Mutating a nanobody against a C-type lysozyme inhibitor domain-containing protein

The target was a C-type lysozyme inhibitor domain-containing protein from Alphaproteobacteria.

Target sequence: MRTPEIRSLFQNALLLAAASYLLAGCDELTRFTQERYECGNNPNGLVEIDFREFKKGSEAAVTFTDETIKMPIIESSDERFTLASQGLIVRVDRGSGTIRLTRGTSYRNVKCKKSKFRM

Starting nanobody, numbered sequentially rather than by an antibody scheme: QVQLVESGGGLVQAGGSLRLSCAASGSTFSLYSMGWYRQAPGKQRDFLAVITSDGITTYADSVKGRFTISRDNAKNTAYLQMNSLKVEDTAVYYCAASSPDSGSKEYWGQGTQVTVSS

This is the structural model for those sequences.
Amino acid sequence: MRTPEIRSLFQNALLLAAASYLLAGCDELTRFTQERYECGNNPNGLVEIDFREFKKGSEAAVTFTDETIKMPIIESSDERFTLASQGLIVRVDRGSGTIRLTRGTSYRNVKCKKSKFRM
Amino acid sequence: QVQLVESGGGLVQAGGSLRLSCAASGSTFSLYSMGWYRQAPGKQRDFLAVITSDGITTYADSVKGRFTISRDNAKNTAYLQMNSLKVEDTAVYYCAASSPDSGSKEYWGQGTQVTVSS
């Protein structure tokens, strides 16, 4: 009679692998990750950028002192977001929190505080 | 420093097309954002289009769908393809360049005249 211990080890390994697979799948299905960039006093009037989704084609909210505009994400990577609409380009360095505003050919850098949320 | 020279302007009938060129010299072109502006007599200079060093473009609403900005880094040249031209597109067209390394400094060409006749 073979020891049940060997069969139990194979069954436990399979269960652990299945559980690991399920947990990884659940993490991939999470859709409520948020990143927010809050900007201090600056001459460009940028108050906040709020990312509720990270994929190309989604919109982010860009808040200035006098308006909030929604801008499409045209580039998304672990290092950077790029937003572009109607002569405004907003580049977000996700590591440093530095925001580059480009209005036409005029560049301005704004340092903002990054906050990351799981919803 | 960067020097910019526009070319390709001229007289064109309404509905026609024209391609402007902006040749850059004196610095590393591939690091610059390139833009096109225009100014009609007695009016403020209007933004038209910009292309970043890595190829991101955006346009003013008034020209979106009719004008296309592009660049050729091997030729140190930016282009503005203008289609479906209207009489109200008549203006002097200016090329501009800027770079993060140059701070807020913008470089400008001397302009090229575009005249659209009905």
């Amino acid at each position: 009679m073979r020891t049940p211990e060997i069969r139990s080890l194979f069954q436990n390994a399979l269960l652990l692998a299945a559980a690991s697979y399920l947990l990884a799948g659940c993490d991939e299905l999470t859709r409520f990750t948020q990143e927010r960039y809050e900007c201090g006093n600056n001459p460009n009037g940028l108050v906040e950028i709020d990312f509720r989704e990270f994929k190309k084609g989604s919109e982010a909210a860009v808040t200035f002192t006098d308006e909030t505009i929604k801008m499409p994400i045209i580039e998304s990577s672990d290092e950077r977001f790029t937003l572009a609409s109607q002569g405004l380009i907003v580049r977000v360095d996700r590591g440093s929190g530095t925001i580059r505003l480009t209005r036409g050919t005029s560049y301005r850098n704004v340092k903002c505080k990054k906050s990351k949320f799981r919803m | 420093q960067v020097q910019l020279v526009e070319s390709g302007g001229g007289l064109v009938q309404a509905g026609g097309s024209l391609r402007l060129s902006c040749a850059a010299s004196g610095s590393t072109f591939s690091l610059y954002s390139m833009g096109w502006y225009r100014q009609a007599p007695g009016k403020q200079r209007d933004f038209l289009a910009v292309i970043t060093s890595d190829g991101i473009t955006t346009y003013a609403d008034s020209v979106k769908g009719r004008f296309t900005i592009s660049r050729d880094n091997a030729k140190n040249t930016a282009y503005l393809q203008m289609n479906s031209l209207k009489v109200e597109d008549t203006a002097v067209y200016y090329c501009a360049a800027s770079s993060p390394d140059s701070g807020s400094k913008e470089y400008w060409g001397q302009g090229t005249q575009v005249t659209v006749s009905s």

All structures and binding effects described here were predicted by computation, not measured in a laboratory.

1. The first design mutated threonine 58 to leucine in the binder's CDR2. Thr58 had hydrogen-bonded to the backbone of target Gln86 and Gly87 and rested against Gly87 and Ile89. Calculations indicated that the mutation strongly disfavored complex formation, and it was dropped. No reliable binding pose emerged, perhaps because leucine is bulkier and has no hydroxyl to offer the backbone.

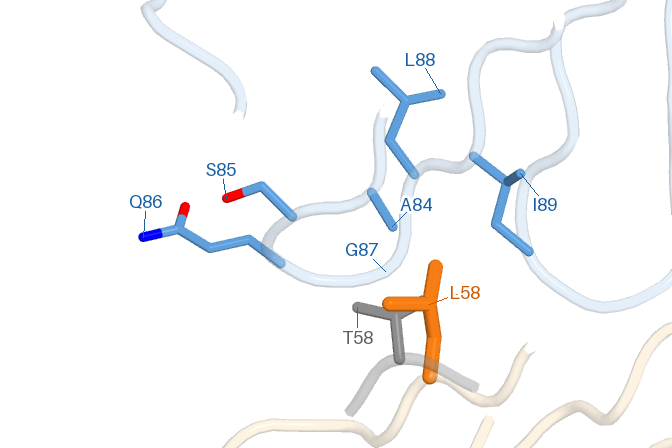
Threonine 58 to leucine beside target Ala84 to Ile89, with the old side chain gray, the new one orange and target residues blue. Here and below, any dashes link polar atoms that lie close in one sampled model; the description keeps to bonds found in a majority of the models.

2. This design mutated aspartate 54 to glutamate, threonine 58 to isoleucine and, in CDR3, serine 98 to arginine. Asp54 had formed a salt bridge with target Arg91, Thr58 had bonded to the target's Gly87 loop, and Ser98 had contacted target Thr105 and Tyr107. With the starting nanobody as the baseline, predicted affinity fell sharply, and the mutations were discarded. The complex could not be modelled with confidence; losing the hydroxyl at 58 may have contributed.

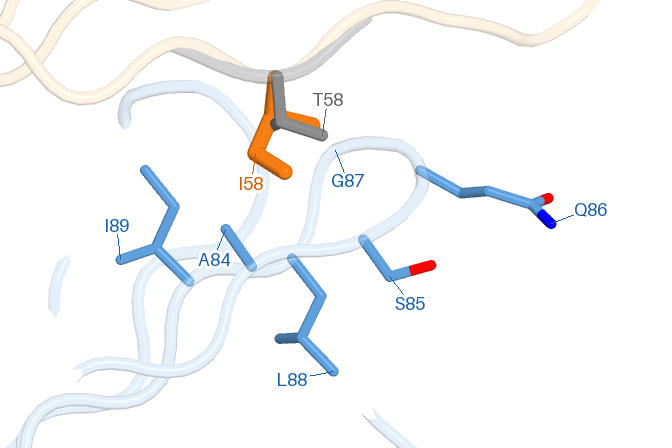
Threonine 58 to isoleucine, overlaid on the earlier pose beside target Ala84 to Ile89.

3. Glutamate 106 was mutated to aspartate in CDR3, where it had hydrogen-bonded to target Thr105 and Ser106. In silico, this lowered affinity, so glutamate stayed. Asp106 still bonded to both residues but lost the packing against Thr105 and the bond to the Ser106 backbone, probably because its reach is one carbon shorter.

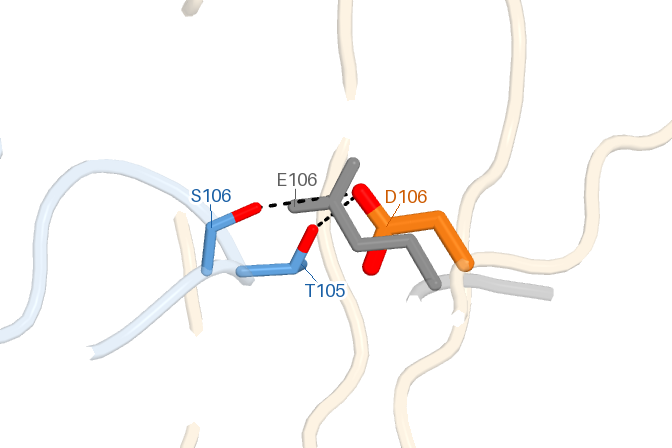
Glutamate 106 to aspartate beside target Thr105 and Ser106.

4. Next came threonine 52 to lysine, threonine 58 to isoleucine and serine 104 to isoleucine. Thr52 had grazed target Ile89 and Arg91, Thr58 had held the Gly87 loop, and Ser104 had hydrogen-bonded to target Arg108. Swapping these in was predicted to leave a much weaker binder, and none was kept. No dependable pose was found, as in the earlier designs lacking a hydroxyl at 58.

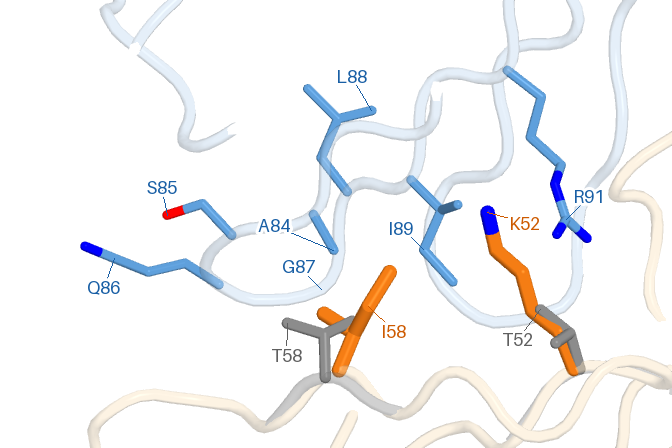
Threonine 58 to isoleucine and threonine 52 to lysine, overlaid on the earlier pose near target Gly87, Ile89 and Arg91.

5. Serine 33 was mutated to isoleucine in CDR1, where it had touched and hydrogen-bonded to target Tyr107. In this variant, modelled binding was stronger, making it the best design so far. Ile33 lay against target Thr105 and Tyr107, suggesting that added nonpolar contact outweighed the lost hydrogen bond.

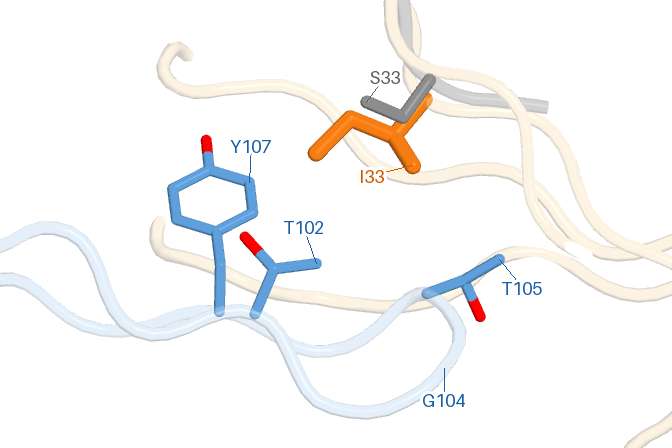
Serine 33 to isoleucine beside target Thr105 and Tyr107.

6. This design added aspartate 54 to glutamate, serine 98 to glutamine and serine 104 to aspartate. Asp54 had paired with target Arg91, Ser98 had bonded to the target's Thr105 backbone, and Ser104 had only brushed target Tyr107 and Arg108. Calculations indicated that the set strongly disfavored binding, and it was dropped. Glu54 formed salt bridges with target Arg91 and Arg100, Gln98 bonded to the target's Ser106 backbone instead, and Asp104 found no lasting partner. Glutamine may have been too large, but its effect was not isolated.

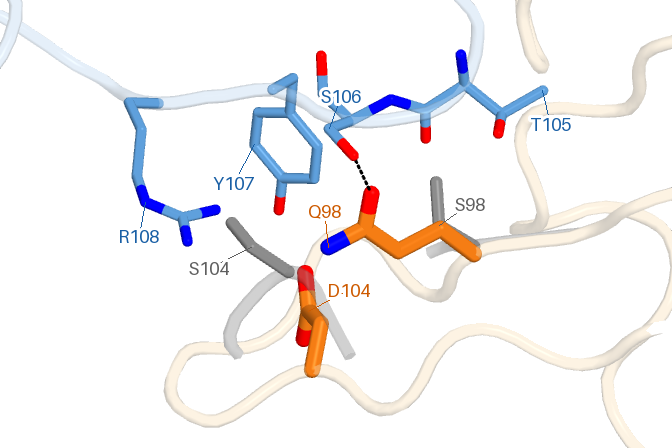
Serine 98 to glutamine and serine 104 to aspartate beside target Thr105 to Arg108.

7. Threonine 58 to serine was paired with proline 100 to glycine in CDR3. Thr58 had bonded to the Gly87 loop, and Pro100 had leaned on target Tyr107. Against the best design so far, the pair raised predicted affinity and was carried forward. Ser58 hydrogen-bonded to the backbone of target Gly87 and Leu88, while binder Gly100 and Ser102 made backbone-to-backbone bonds with target Tyr107. Glycine's flexibility and amide hydrogen, which proline lacks, may have let CDR3 pair with that strand, though either mutation could explain the gain.

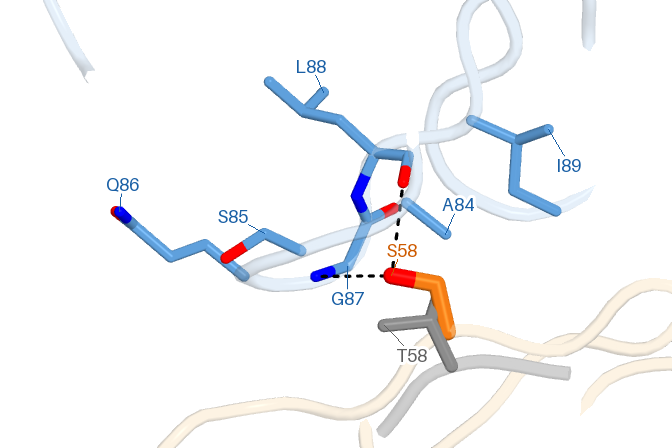
Threonine 58 to serine beside target Ala84 to Ile89.

8. Serine 58 to asparagine came with serine 102 to phenylalanine. Ser58 had bonded to target Gly87 and Leu88, and Ser102 to target Tyr107 and Arg108. In silico, affinity dropped steeply, so both serines stayed. Asn58 kept the Leu88 bond but not the Gly87 bond, and Phe102 merely rested on Arg108. Lost backbone bonding at both sites was a plausible cause.

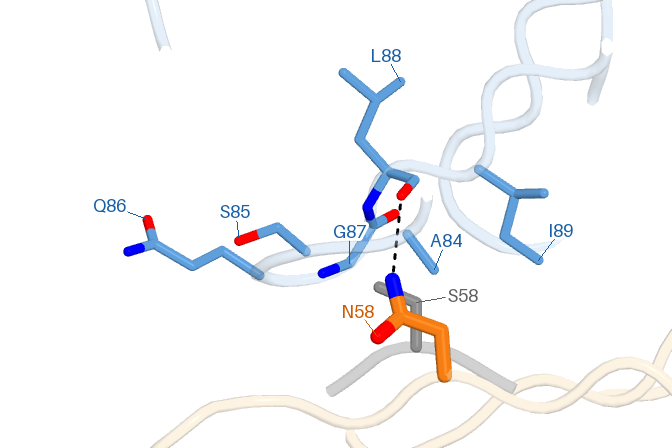
Serine 58 to asparagine beside target Ala84 to Ile89.

9. This design mutated threonine 52 to isoleucine, tyrosine 59 to histidine and aspartate 101 to glutamine. Thr52 had scarcely reached target Ile89, Tyr59 had shared a backbone bond with target Gly87, and Asp101 had lain against target Tyr107. Swapping these in gave a stronger predicted binder, which became the best design so far. His59 and Gln101 preserved the old contacts, Ile52 packed against Ile89, and binder Tyr37 regained a bond to the target's Thr105 backbone. Better hydrophobic contact may have helped, although no mutation was tested alone.

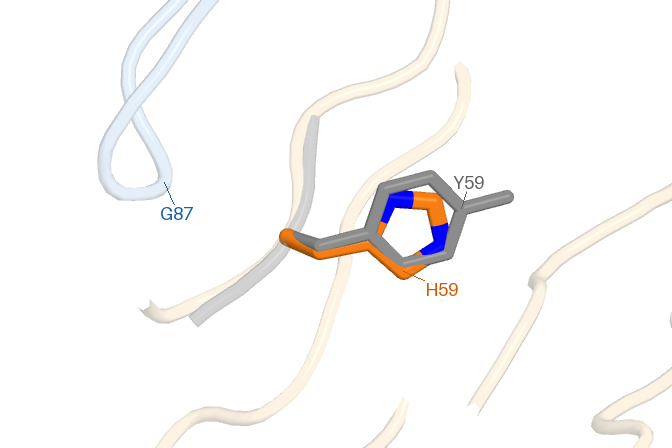
Tyrosine 59 to histidine beside target Gly87.

10. Serine 58, by now hydrogen-bonded to the backbone of target Ser85, Gly87 and Leu88, was mutated to aspartate. In this variant, computed binding was far weaker than in the best design so far, and serine was retained. Asp58 lost the Ser85 bond. A larger, charged group that cannot donate hydrogen bonds probably suited this backbone-lined site poorly.

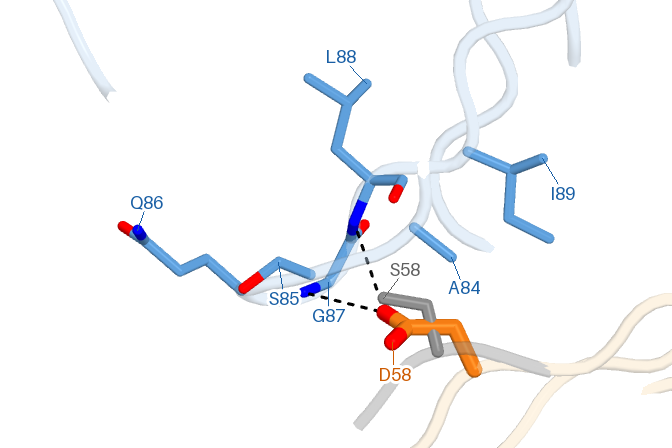
Serine 58 to aspartate beside target Ala84 to Ile89.

11. Glutamine 101, which had rested on target Tyr107, was mutated to glycine. Calculations indicated that this was roughly neutral toward complex formation, and glutamine stayed. Gly101 only skimmed target Tyr107 and Arg108, suggesting that the side chain had contributed little overall.

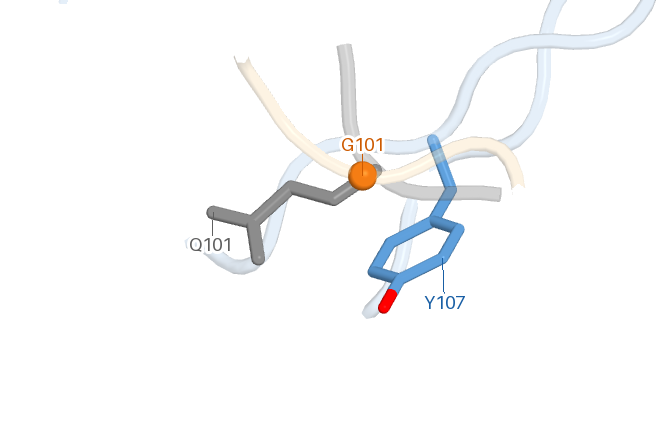
Glutamine 101 to glycine beside target Tyr107.

12. Binder serine 102 was mutated to glutamine. It had hydrogen-bonded to target Arg108 and, backbone to backbone, to Tyr107. Predicted affinity remained near that of the best design so far, so the mutation was not adopted. Gln102 preserved the backbone pairing and traded the Arg108 bond for one with target Ser106, apparently an even exchange.

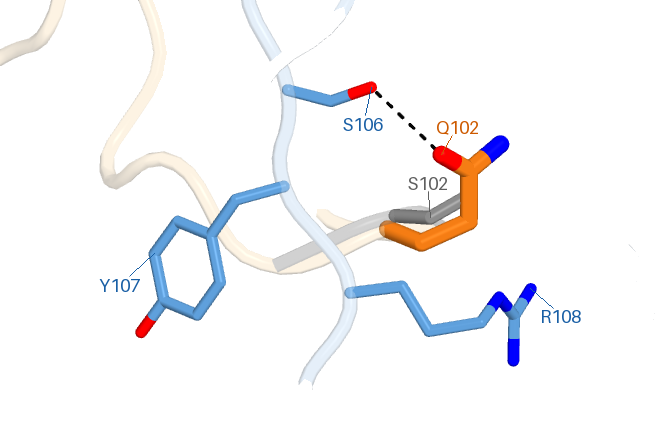
Serine 102 to glutamine beside target Ser106, Tyr107 and Arg108.

13. Glycine 100, whose backbone had paired with that of target Tyr107, was mutated to leucine. In silico, this lowered affinity, and glycine was kept. Leu100 packed against target Arg100 and Tyr107 and still bonded to the latter, but binder Gln101 lost its Tyr107 contact. The added bulk may have shifted CDR3 from its close backbone pairing.

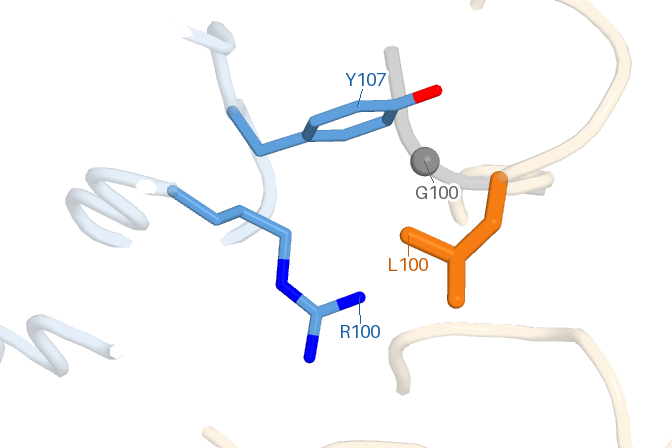
Glycine 100 to leucine beside target Arg100 and Tyr107.

14. Next were glycine 35 to alanine in CDR1, aspartate 54 to valine and serine 98 to threonine. Gly35 had grazed target Thr105, Ser98 had bonded to that residue's backbone, and Asp54 had paired with target Arg91. Swapping these in was predicted to weaken the binder greatly, and they were discarded. Ala35 touched target Gly104 and Thr98 touched Thr105, which apparently could not repay the lost salt bridge and backbone bond.

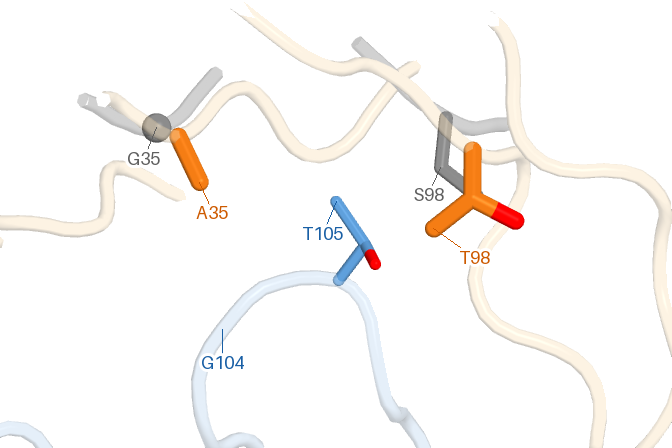
Serine 98 to threonine and glycine 35 to alanine beside target Gly104 and Thr105.

15. This design mutated valine 50 to serine, isoleucine 52 to asparagine and glutamate 106 to valine. Val50 and Ile52 had pressed against target Ile89, and Glu106 had hydrogen-bonded to target Thr105. In this variant, modelled binding was weaker, so the best design so far stood. Asn52 still met Ile89, but Ser50 and Val106 hardly reached the target. Poorer hydrophobic cover, the lost hydrogen bond or both may have been responsible.

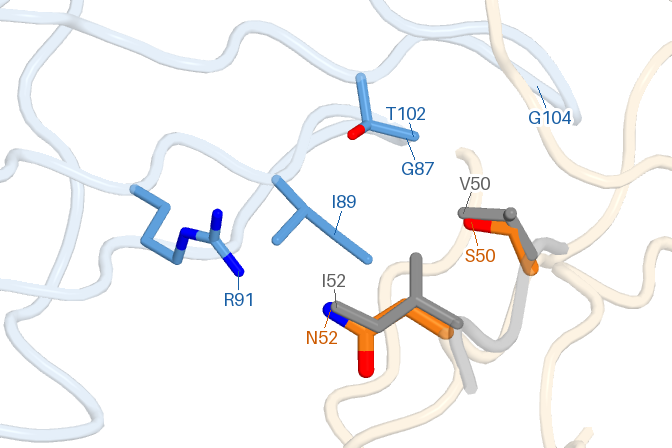
Valine 50 to serine and isoleucine 52 to asparagine near target Ile89, Arg91 and Gly104.

16. Isoleucine 33 to proline was combined with serine 58 to lysine and glycine 100 to phenylalanine. The old residues had contacted the target's Thr105, Gly87 loop and Tyr107, respectively. Calculations indicated that the combination strongly disfavored complex formation, and it was dropped. There was no trustworthy pose to interpret, though larger residues at 58 and 100 had fared poorly before.

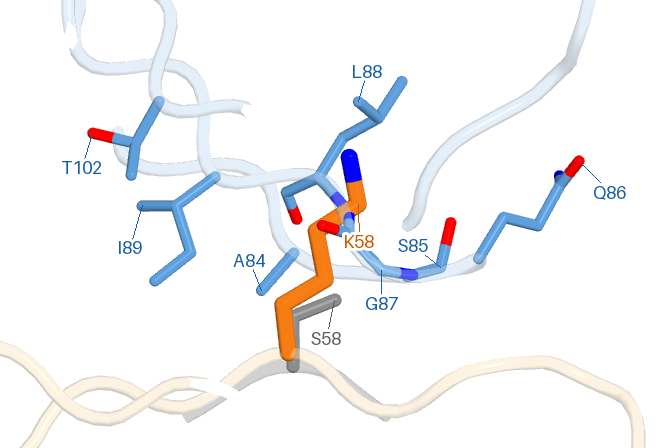
Serine 58 to lysine, overlaid on the earlier pose near target Ala84 to Ile89 and Thr102.

17. This design mutated threonine 57 to arginine, glycine 100 to leucine and serine 102 to valine. Thr57 had lightly touched target Ala84 and Ile89, while Gly100 and Ser102 had paired with the target's Tyr107 backbone. Relative to the best design so far, predicted affinity fell, and none was kept. Arg57 remained peripheral, Leu100 again met target Arg100 and Tyr107, and Val102 made no stable contact, suggesting disrupted strand pairing.

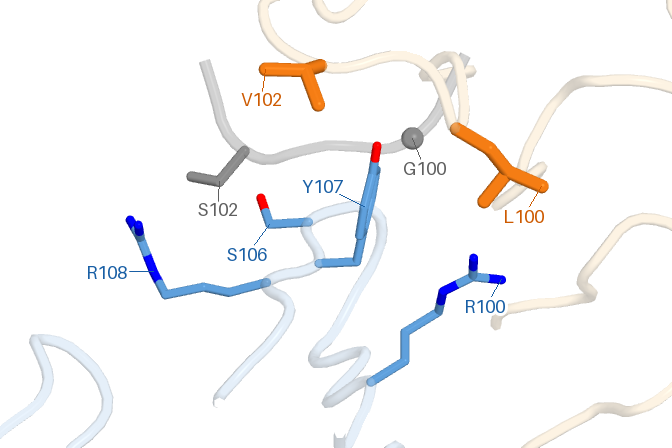
Glycine 100 to leucine and serine 102 to valine beside target Arg100, Tyr107 and Arg108.

Design 9 was the best overall, with far better predicted binding than the starting nanobody. It carried Ile33, Ile52, Ser58, His59, Gly100 and Gln101.

Final sequence: QVQLVESGGGLVQAGGSLRLSCAASGSTFSLYIMGWYRQAPGKQRDFLAVIISDGITSHADSVKGRFTISRDNAKNTAYLQMNSLKVEDTAVYYCAASSGQSGSKEYWGQGTQVTVSS

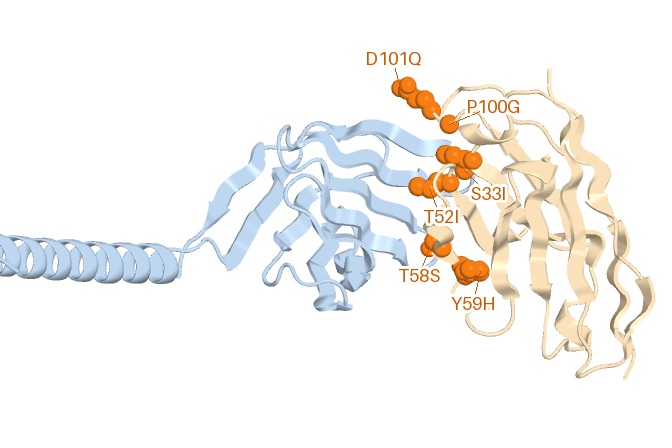
The final complex, with the target pale blue, the binder pale orange and mutated side chains as orange spheres.

The predictions favored a binder that hydrogen-bonded to the target's backbone in two regions. At the Gly87 loop, they favored a small hydroxyl side chain at binder position 58: serine or threonine served, while every design with another residue there fared far worse. Along target Thr105 to Arg108, they favored glycine at binder position 100, backbone pairing through 102, and glutamate over aspartate at 106. The side chains at 101 and 102 allowed some variation.

Around these bonds, the predictions favored isoleucine at binder position 33 against target Thr105, with framework Tyr37 and Phe47 also contributing contacts. Evidence from combined mutations, which was less certain, supported nonpolar residues at 50 and 52 against target Ile89, Asp54 opposite target Arg91, and a small serine at 98. The changes to avoid were bulk or charge at 58, bulk at 100, and extra packing gained at the expense of backbone hydrogen bonds.